Antibody Fv substitutions against a Malassezia ribosomal protein/NADH dehydrogenase domain-containing protein

The binder covers a surface formed by the target's N-terminal helix, a second helix bearing an arginine and a hydrophobic patch, and the edge of a β-strand. The target is a ribosomal protein/NADH dehydrogenase domain-containing protein from Malassezia, possibly just one domain of it. Every structure and binding outcome here is a computational prediction, not a measurement.

Target sequence: MPSARELATVLEFLQTGAASRRLPGVKSLQFRVPKKFSDRRDWTLMRRELPRLVYANPALQVDVEHPNDEPPSMQVQFSNMPARTIVFGEKNASDIVRELMTMAQFTEKPASS

Starting Fv: VH: DVQLQESGPGLVKPSQSLSLTCSVTGYSITGVFTLNWIRQFPGNKLEWMGYIDYLGDEAYNPSLKNRVSITRDTSKNQFFLKLNSVTAEDTARYYCTRKGPRDEYWGQGTLVTVSA VL: DIVMTQSQKFMSTSVGDRVSITCKASQNIGNYLAWYQQKPGQSPKLLIYSASNRFTGVPDRFTGSGSGTDFTLTINNMKSEDLADYFCQQYYTDVTTFGAGTKLELK

Binder residues are marked heavy or light, and all others belong to the target. Numbering is sequential along each chain. Each mutant is made from and compared with the reference, the best design so far.

Mutant 1. Heavy L55V with light Y49F. Heavy L55, in CDR-H2, rests against F37, M46, R47 and V64, and its backbone hydrogen-bonds to H66. Light Y49, in the framework, touches L11 and hydrogen-bonds to Q15. The mutant ranks about the same and is not kept. The valine retains F37 and R47, and the phenylalanine L11. The pose shifts, and new CDR-H1 contacts with Q61, D63 and V64 may offset the losses.

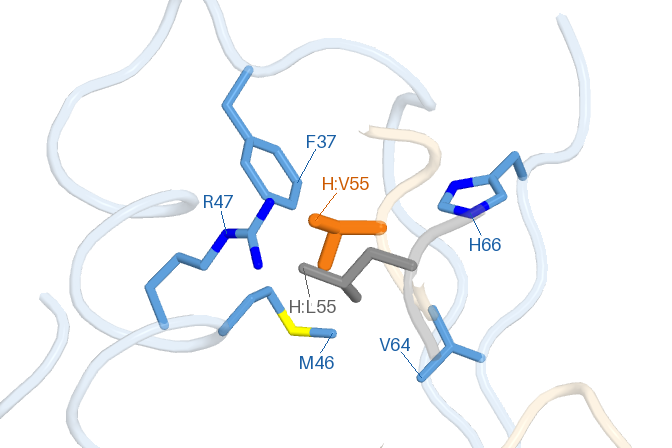
Heavy L55V near F37, M46, R47, V64 and H66, with the old side chain gray, the new one orange and target residues blue. Here and below, any dashes link polar atoms that lie close in one sampled model; the text goes by what most predictions agree on, which may be fewer bonds.

Mutant 2. Heavy V32S with light Y91N. Heavy V32, in CDR-H1, sits among L50, P51, V54 and V62, while light Y91, in CDR-L3, lies against T9. This pair ranks worse. The model cannot place the binder reliably. Smaller polar side chains probably cover these surfaces poorly, though either substitution could be responsible.

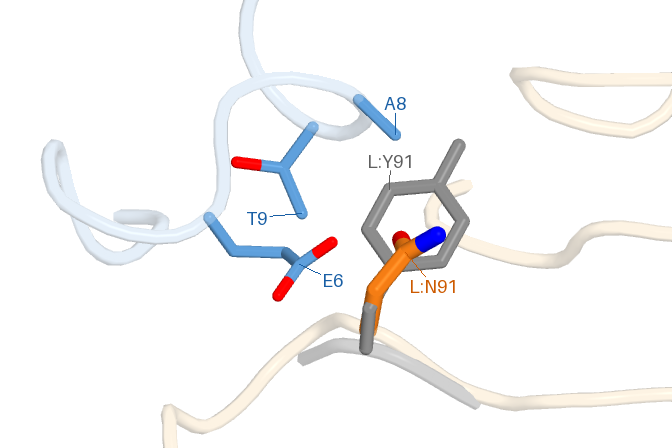
Light Y91N, overlaid on the reference pose, near E6, A8 and T9.

Mutant 3. Heavy F33W/L55Q. Heavy F33 only grazes L7, whereas heavy L55 lies against F37, M46, R47 and V64. By the model, the mutant is less likely to bind. No dependable pose emerges. Tryptophan may crowd CDR-H1, or glutamine may be too polar for the leucine's site.

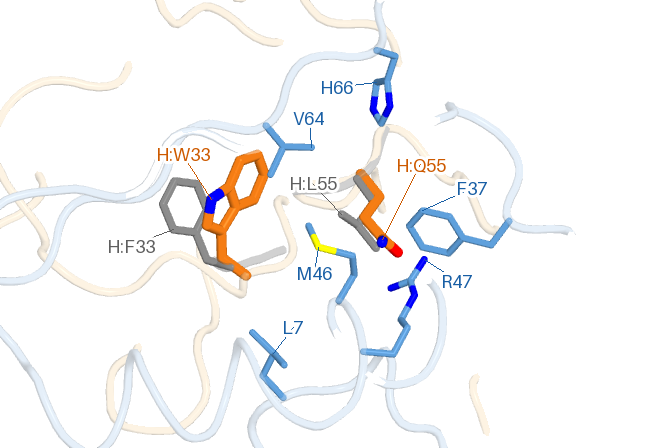
Heavy F33W/L55Q, overlaid on the reference pose, with L7, F37, M46 and R47.

Mutant 4. Heavy Y54G. This CDR-H2 tyrosine hydrogen-bonds to the M46 backbone and leans on L50. The substitution is predicted to be harmful, and the binder's placement becomes uncertain. Glycine can supply neither side-chain contact and may also loosen the loop.

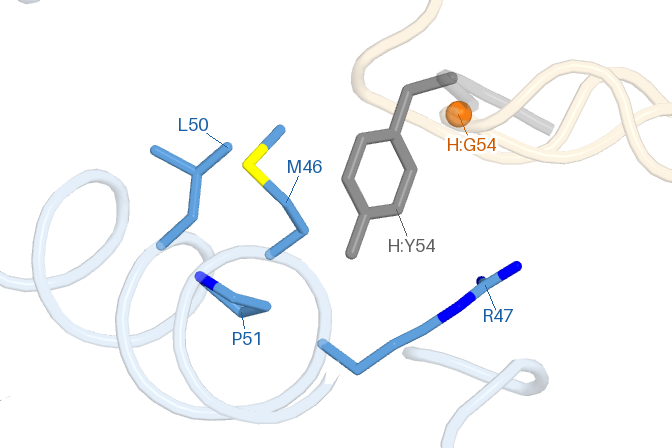
Heavy Y54G, overlaid on the reference pose, near M46, R47, L50 and P51.

Mutant 5. Heavy Y54H. The same tyrosine, which contacts M46 and L50, becomes a smaller aromatic residue. The mutant ranks worse, with no settled pose. A ring alone seems insufficient, perhaps because histidine lacks tyrosine's reach and hydrophobic surface.

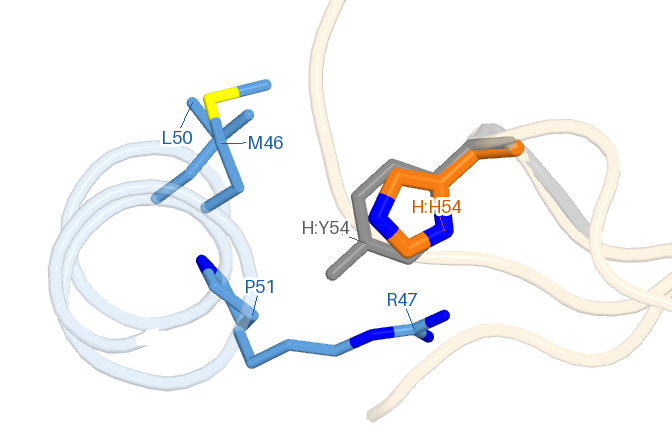
Heavy Y54H, overlaid on the reference pose, near M46, R47, L50 and P51.

Mutant 6. Heavy S28H/D57Y. Heavy S28 has no consistent target contact, while heavy D57 forms salt bridges with R5 and R47. The modelled interaction gets weaker, and its geometry is unreliable. Losing a negative charge between arginines is a plausible cause, but it is not tested alone.

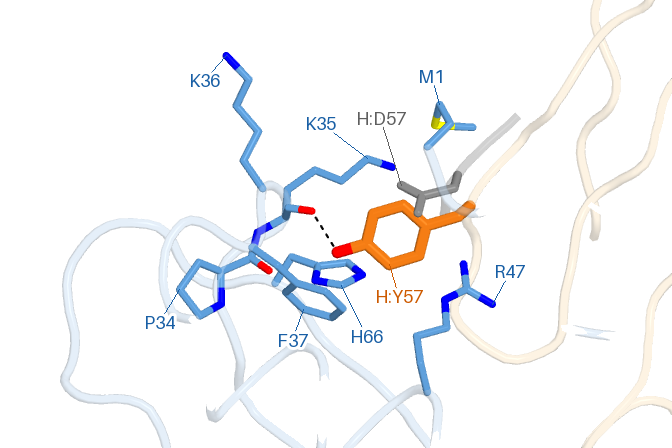
Heavy D57Y with K35, F37, R47 and H66.

Mutant 7. Heavy Y54H/D57P. The tyrosine contacts M46 and L50, and the aspartate pairs with R5 and R47. The combination ranks worse and yields no trustworthy pose. The histidine is already unfavorable alone, so the effect of proline, which removes a charge and restricts the backbone, remains unclear.

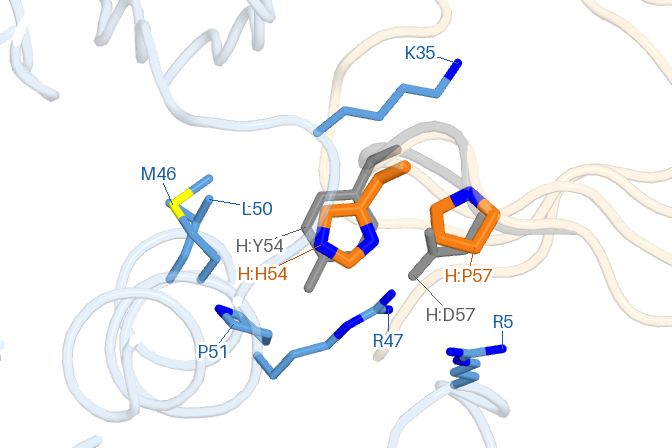
Heavy Y54H/D57P, overlaid on the reference pose, with R5, M46, R47 and L50.

Mutant 8. Heavy R102E. This CDR-H3 arginine lies along Y55 and P58 and hydrogen-bonds to the Y55 backbone. The charge reversal is predicted to be harmful. The complex is poorly defined, but the shorter glutamate probably covers less surface, and it cannot donate a hydrogen bond to a backbone carbonyl.

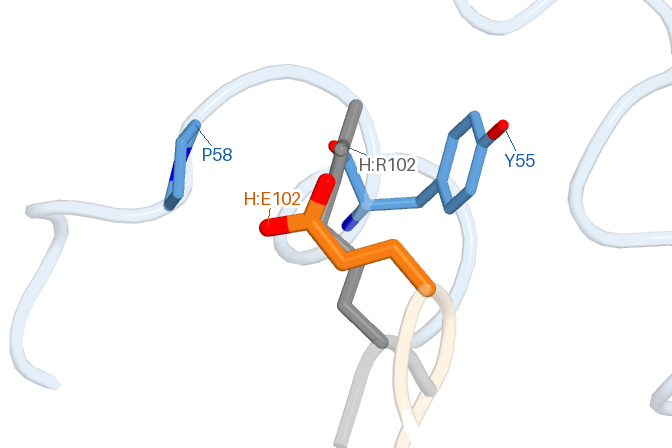
Heavy R102E with Y55 and P58.

Mutant 9. Light Y32R/Y91F. Light Y32, in CDR-L1, touches P2, and light Y91 touches T9. The mutant ranks better and becomes the reference. The arginine hydrogen-bonds to T9, while the phenylalanine keeps the ring contact there. A long hydrogen-bond donor may suit this polar stretch of helix, although the two substitutions' contributions cannot be separated.

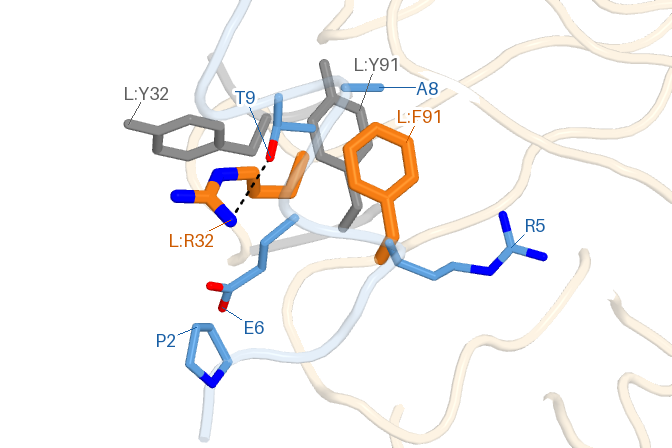
Light Y32R/Y91F with P2, R5, E6, A8 and T9.

Mutant 10. Heavy G56L. This CDR-H2 glycine hydrogen-bonds to K35 through its backbone. The modelled interaction gets much stronger, and the mutant is the new reference. Leucine lies against K35 and H66. Along the strand, heavy Y27 gains contact with Q61 and a hydrogen bond to the V62 backbone, and heavy T30 pairs backbone to backbone with V64. Heavy G31 gives up its bond to V62, and heavy L55 loses V64 and H66. The gain may reflect both added buried surface and this reseating.

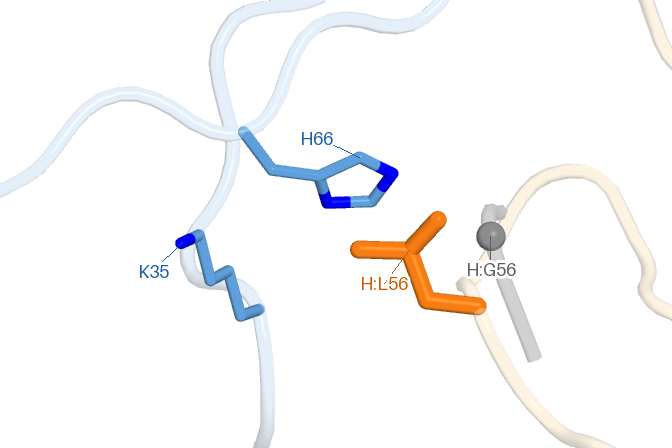
Heavy G56L with K35 and H66.

Mutant 11. Heavy R102W. The arginine contacts Y55 and P58 and bonds to the Y55 backbone. The mutant ranks far worse. Tryptophan covers V54, Y55 and P58, but the hydrogen bond is gone. Taken with the glutamate result, this suggests that the site favors a flexible, positively charged donor over bulk alone.

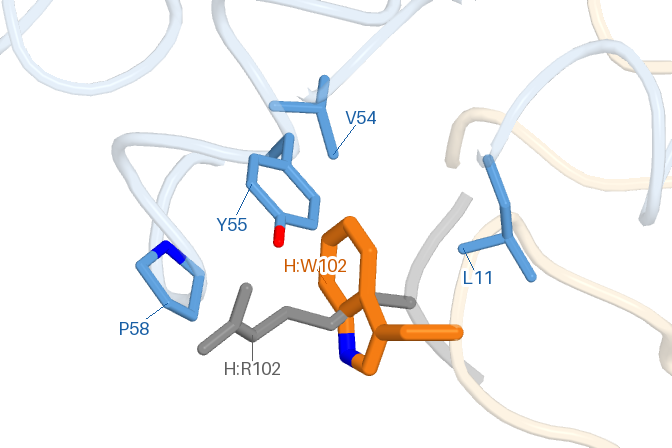
Heavy R102W with L11, V54, Y55 and P58.

Mutant 12. Heavy G100R with light N53L. Heavy G100, in CDR-H3, has no stable target contact, and light N53, in CDR-L2, just brushes Q15. The model finds this mutant much less likely to bind. Arginine hydrogen-bonds to the P58 backbone, leucine finds no lasting partner, and heavy Y27 loses its bond to V62. These contacts hardly explain so large a drop; replacing glycine may strain the loop.

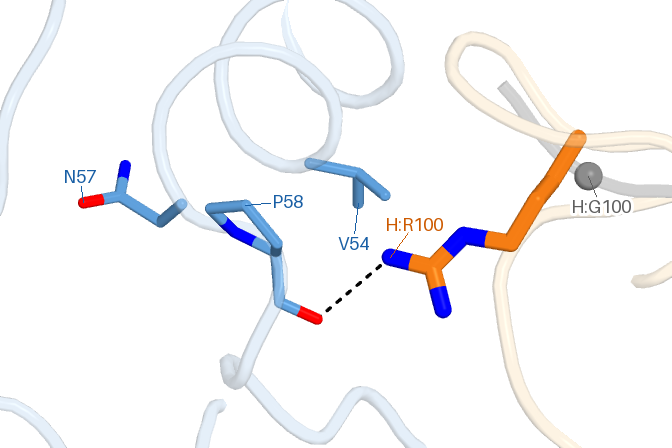
Heavy G100R with V54, N57 and P58.

Mutant 13. Heavy V32T/G100S. The valine occupies the patch of L50, P51, V54 and V62, and the glycine has no regular partner. Together the substitutions are predicted to be very harmful, leaving no reliable pose. Threonine resembles valine in shape but would bring a hydroxyl into a hydrophobic site, while serine may alter CDR-H3. Either could account for the result.

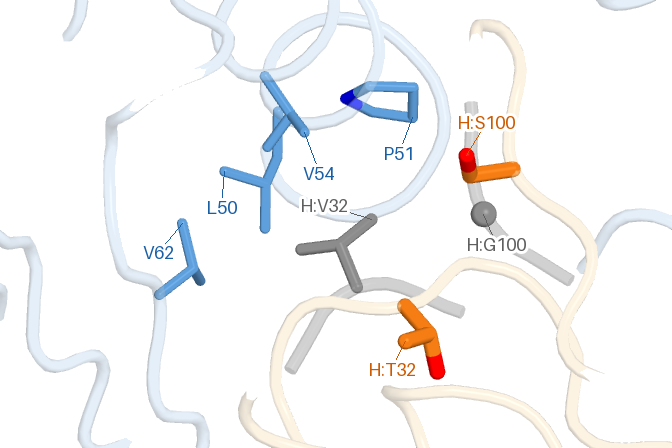
Heavy V32T/G100S with L50, P51, V54 and V62.

Mutant 14. Light Y92E. This CDR-L3 tyrosine makes only glancing contact with R5. The substitution is predicted to be harmless, with no clear gain, so the reference stays. Glutamate forms no persistent contact, which suggests a peripheral position.

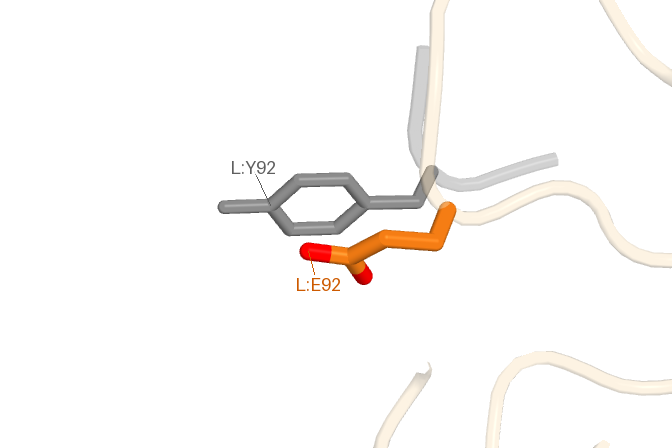
Light Y92E, with no target residue close enough to be drawn.

Mutant 15. Heavy T30K with light Y92K. Heavy T30 touches and hydrogen-bonds to D63 and pairs with the V64 backbone; light Y92 grazes R5. The pair is predicted to be helpful and is carried into the reference. Heavy K30 keeps the backbone pairing and forms salt bridges with D63 and E65, while light K92 scarcely reaches E6. Charge matching along the acidic strand is a plausible reason, though neither lysine is tested alone.

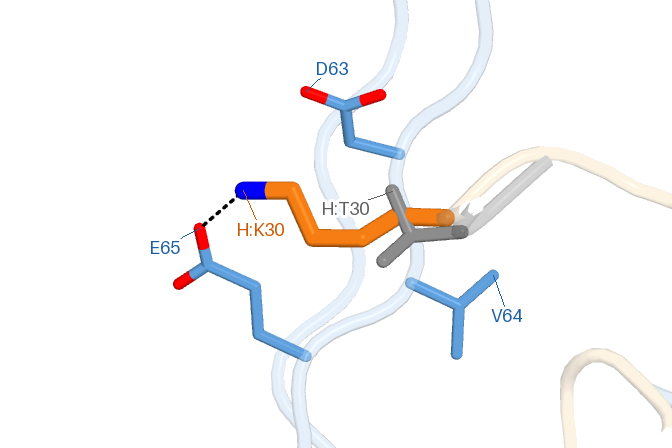
Heavy T30K with D63, V64 and E65.

Mutant 16. Heavy D53L/D57I. In the reference, both aspartates form salt bridges with R47. The mutant ranks far worse, and the model cannot settle on a pose. Hydrophobic replacements probably leave R47 without a countercharge as the binder covers it.

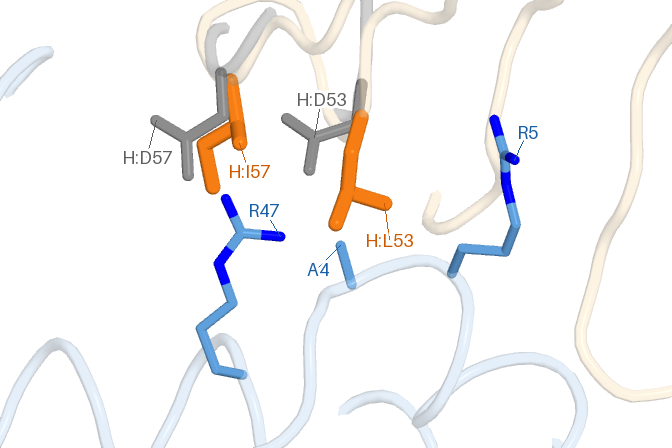
Heavy D53L/D57I, overlaid on the reference pose, with A4, R5 and R47.

Mutant 17. Heavy G100T with light D94F. The glycine now brushes A8, and the backbone of light D94 hydrogen-bonds to R5. The modelled interaction gets much weaker. Threonine has no consistent contact, and phenylalanine only skims R5. Heavy Y27 and heavy Y54 lose hydrogen bonds to V62 and H66 respectively, and heavy V32 leaves P51. Such scattered losses suggest a disturbed fit, which either substitution could cause.

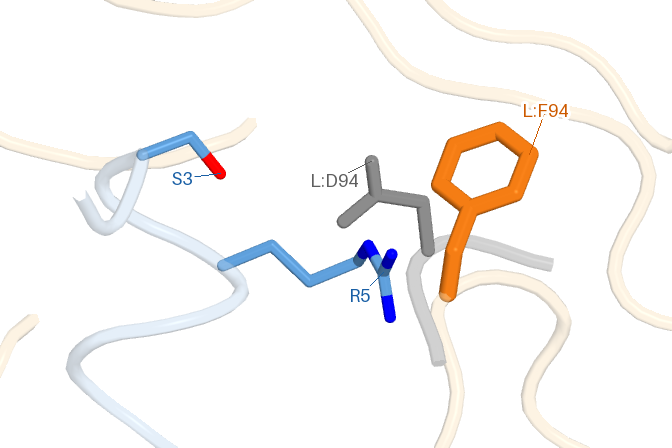
Light D94F with S3 and R5.

Mutant 18. Light Y49R/K92R. Light Y49 rests on L11, and light K92 grazes E6. The ranking is essentially unchanged, and the reference stays. Light R49 still lies against L11, presumably through its aliphatic stem. Light R92 has no steady partner, and light F91 loses its contact with T9.

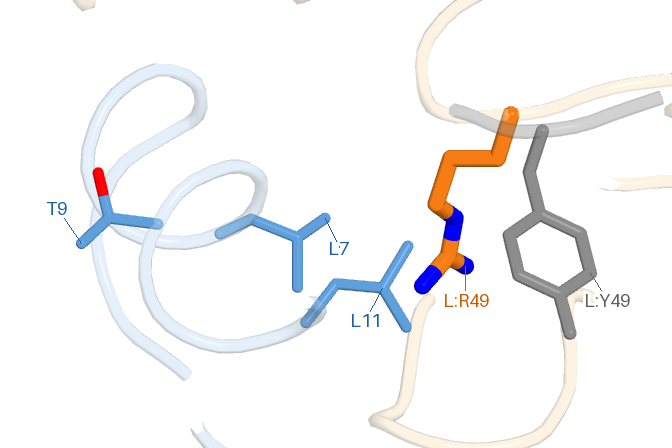
Light Y49R with L7, T9 and L11.

The best design overall is mutant 15, which carries heavy T30K/G56L and light Y32R/Y91F/Y92K. It ranks far better than the starting Fv, and its interface is predicted with confidence.

Final Fv: VH: DVQLQESGPGLVKPSQSLSLTCSVTGYSIKGVFTLNWIRQFPGNKLEWMGYIDYLLDEAYNPSLKNRVSITRDTSKNQFFLKLNSVTAEDTARYYCTRKGPRDEYWGQGTLVTVSA VL: DIVMTQSQKFMSTSVGDRVSITCKASQNIGNRLAWYQQKPGQSPKLLIYSASNRFTGVPDRFTGSGSGTDFTLTINNMKSEDLADYFCQQFKTDVTTFGAGTKLELK

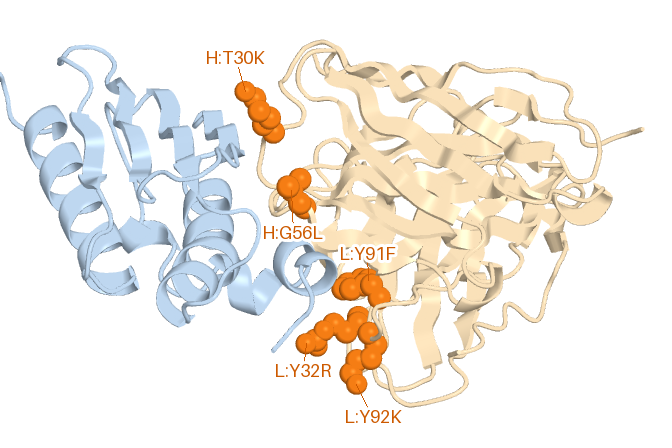
The final complex, with the target pale blue, the binder pale orange and side chains that differ from the start as orange spheres.

The predictions favor a binder that matches the target's charges around a hydrophobic center. That means aspartates at heavy 53 and 57 facing R47, a lysine at heavy 30 facing D63 and E65, and an arginine at light 32, which pairs with E6 in the final model. At the center, nonpolar heavy V32 and the unvaried heavy P101 cover the patch around P51 and V54. Support for the charged positions and the valine comes from paired substitutions.

Single substitutions give firmer evidence. The model prefers tyrosine at heavy 54, reaching the M46 backbone, leucine at heavy 56, against K35 and H66, and arginine at heavy 102, bonding to the Y55 backbone. Light 49 and light 92 appear more tolerant.

The predictions argue against stripping the acids from CDR-H2, shrinking heavy Y54, exchanging heavy R102 for an acidic or bulky aromatic residue, or making heavy V32 polar. They also favor leaving glycine at heavy 100: it has little contact with the target, yet every mutant that replaces it ranks far worse, though always alongside a second substitution.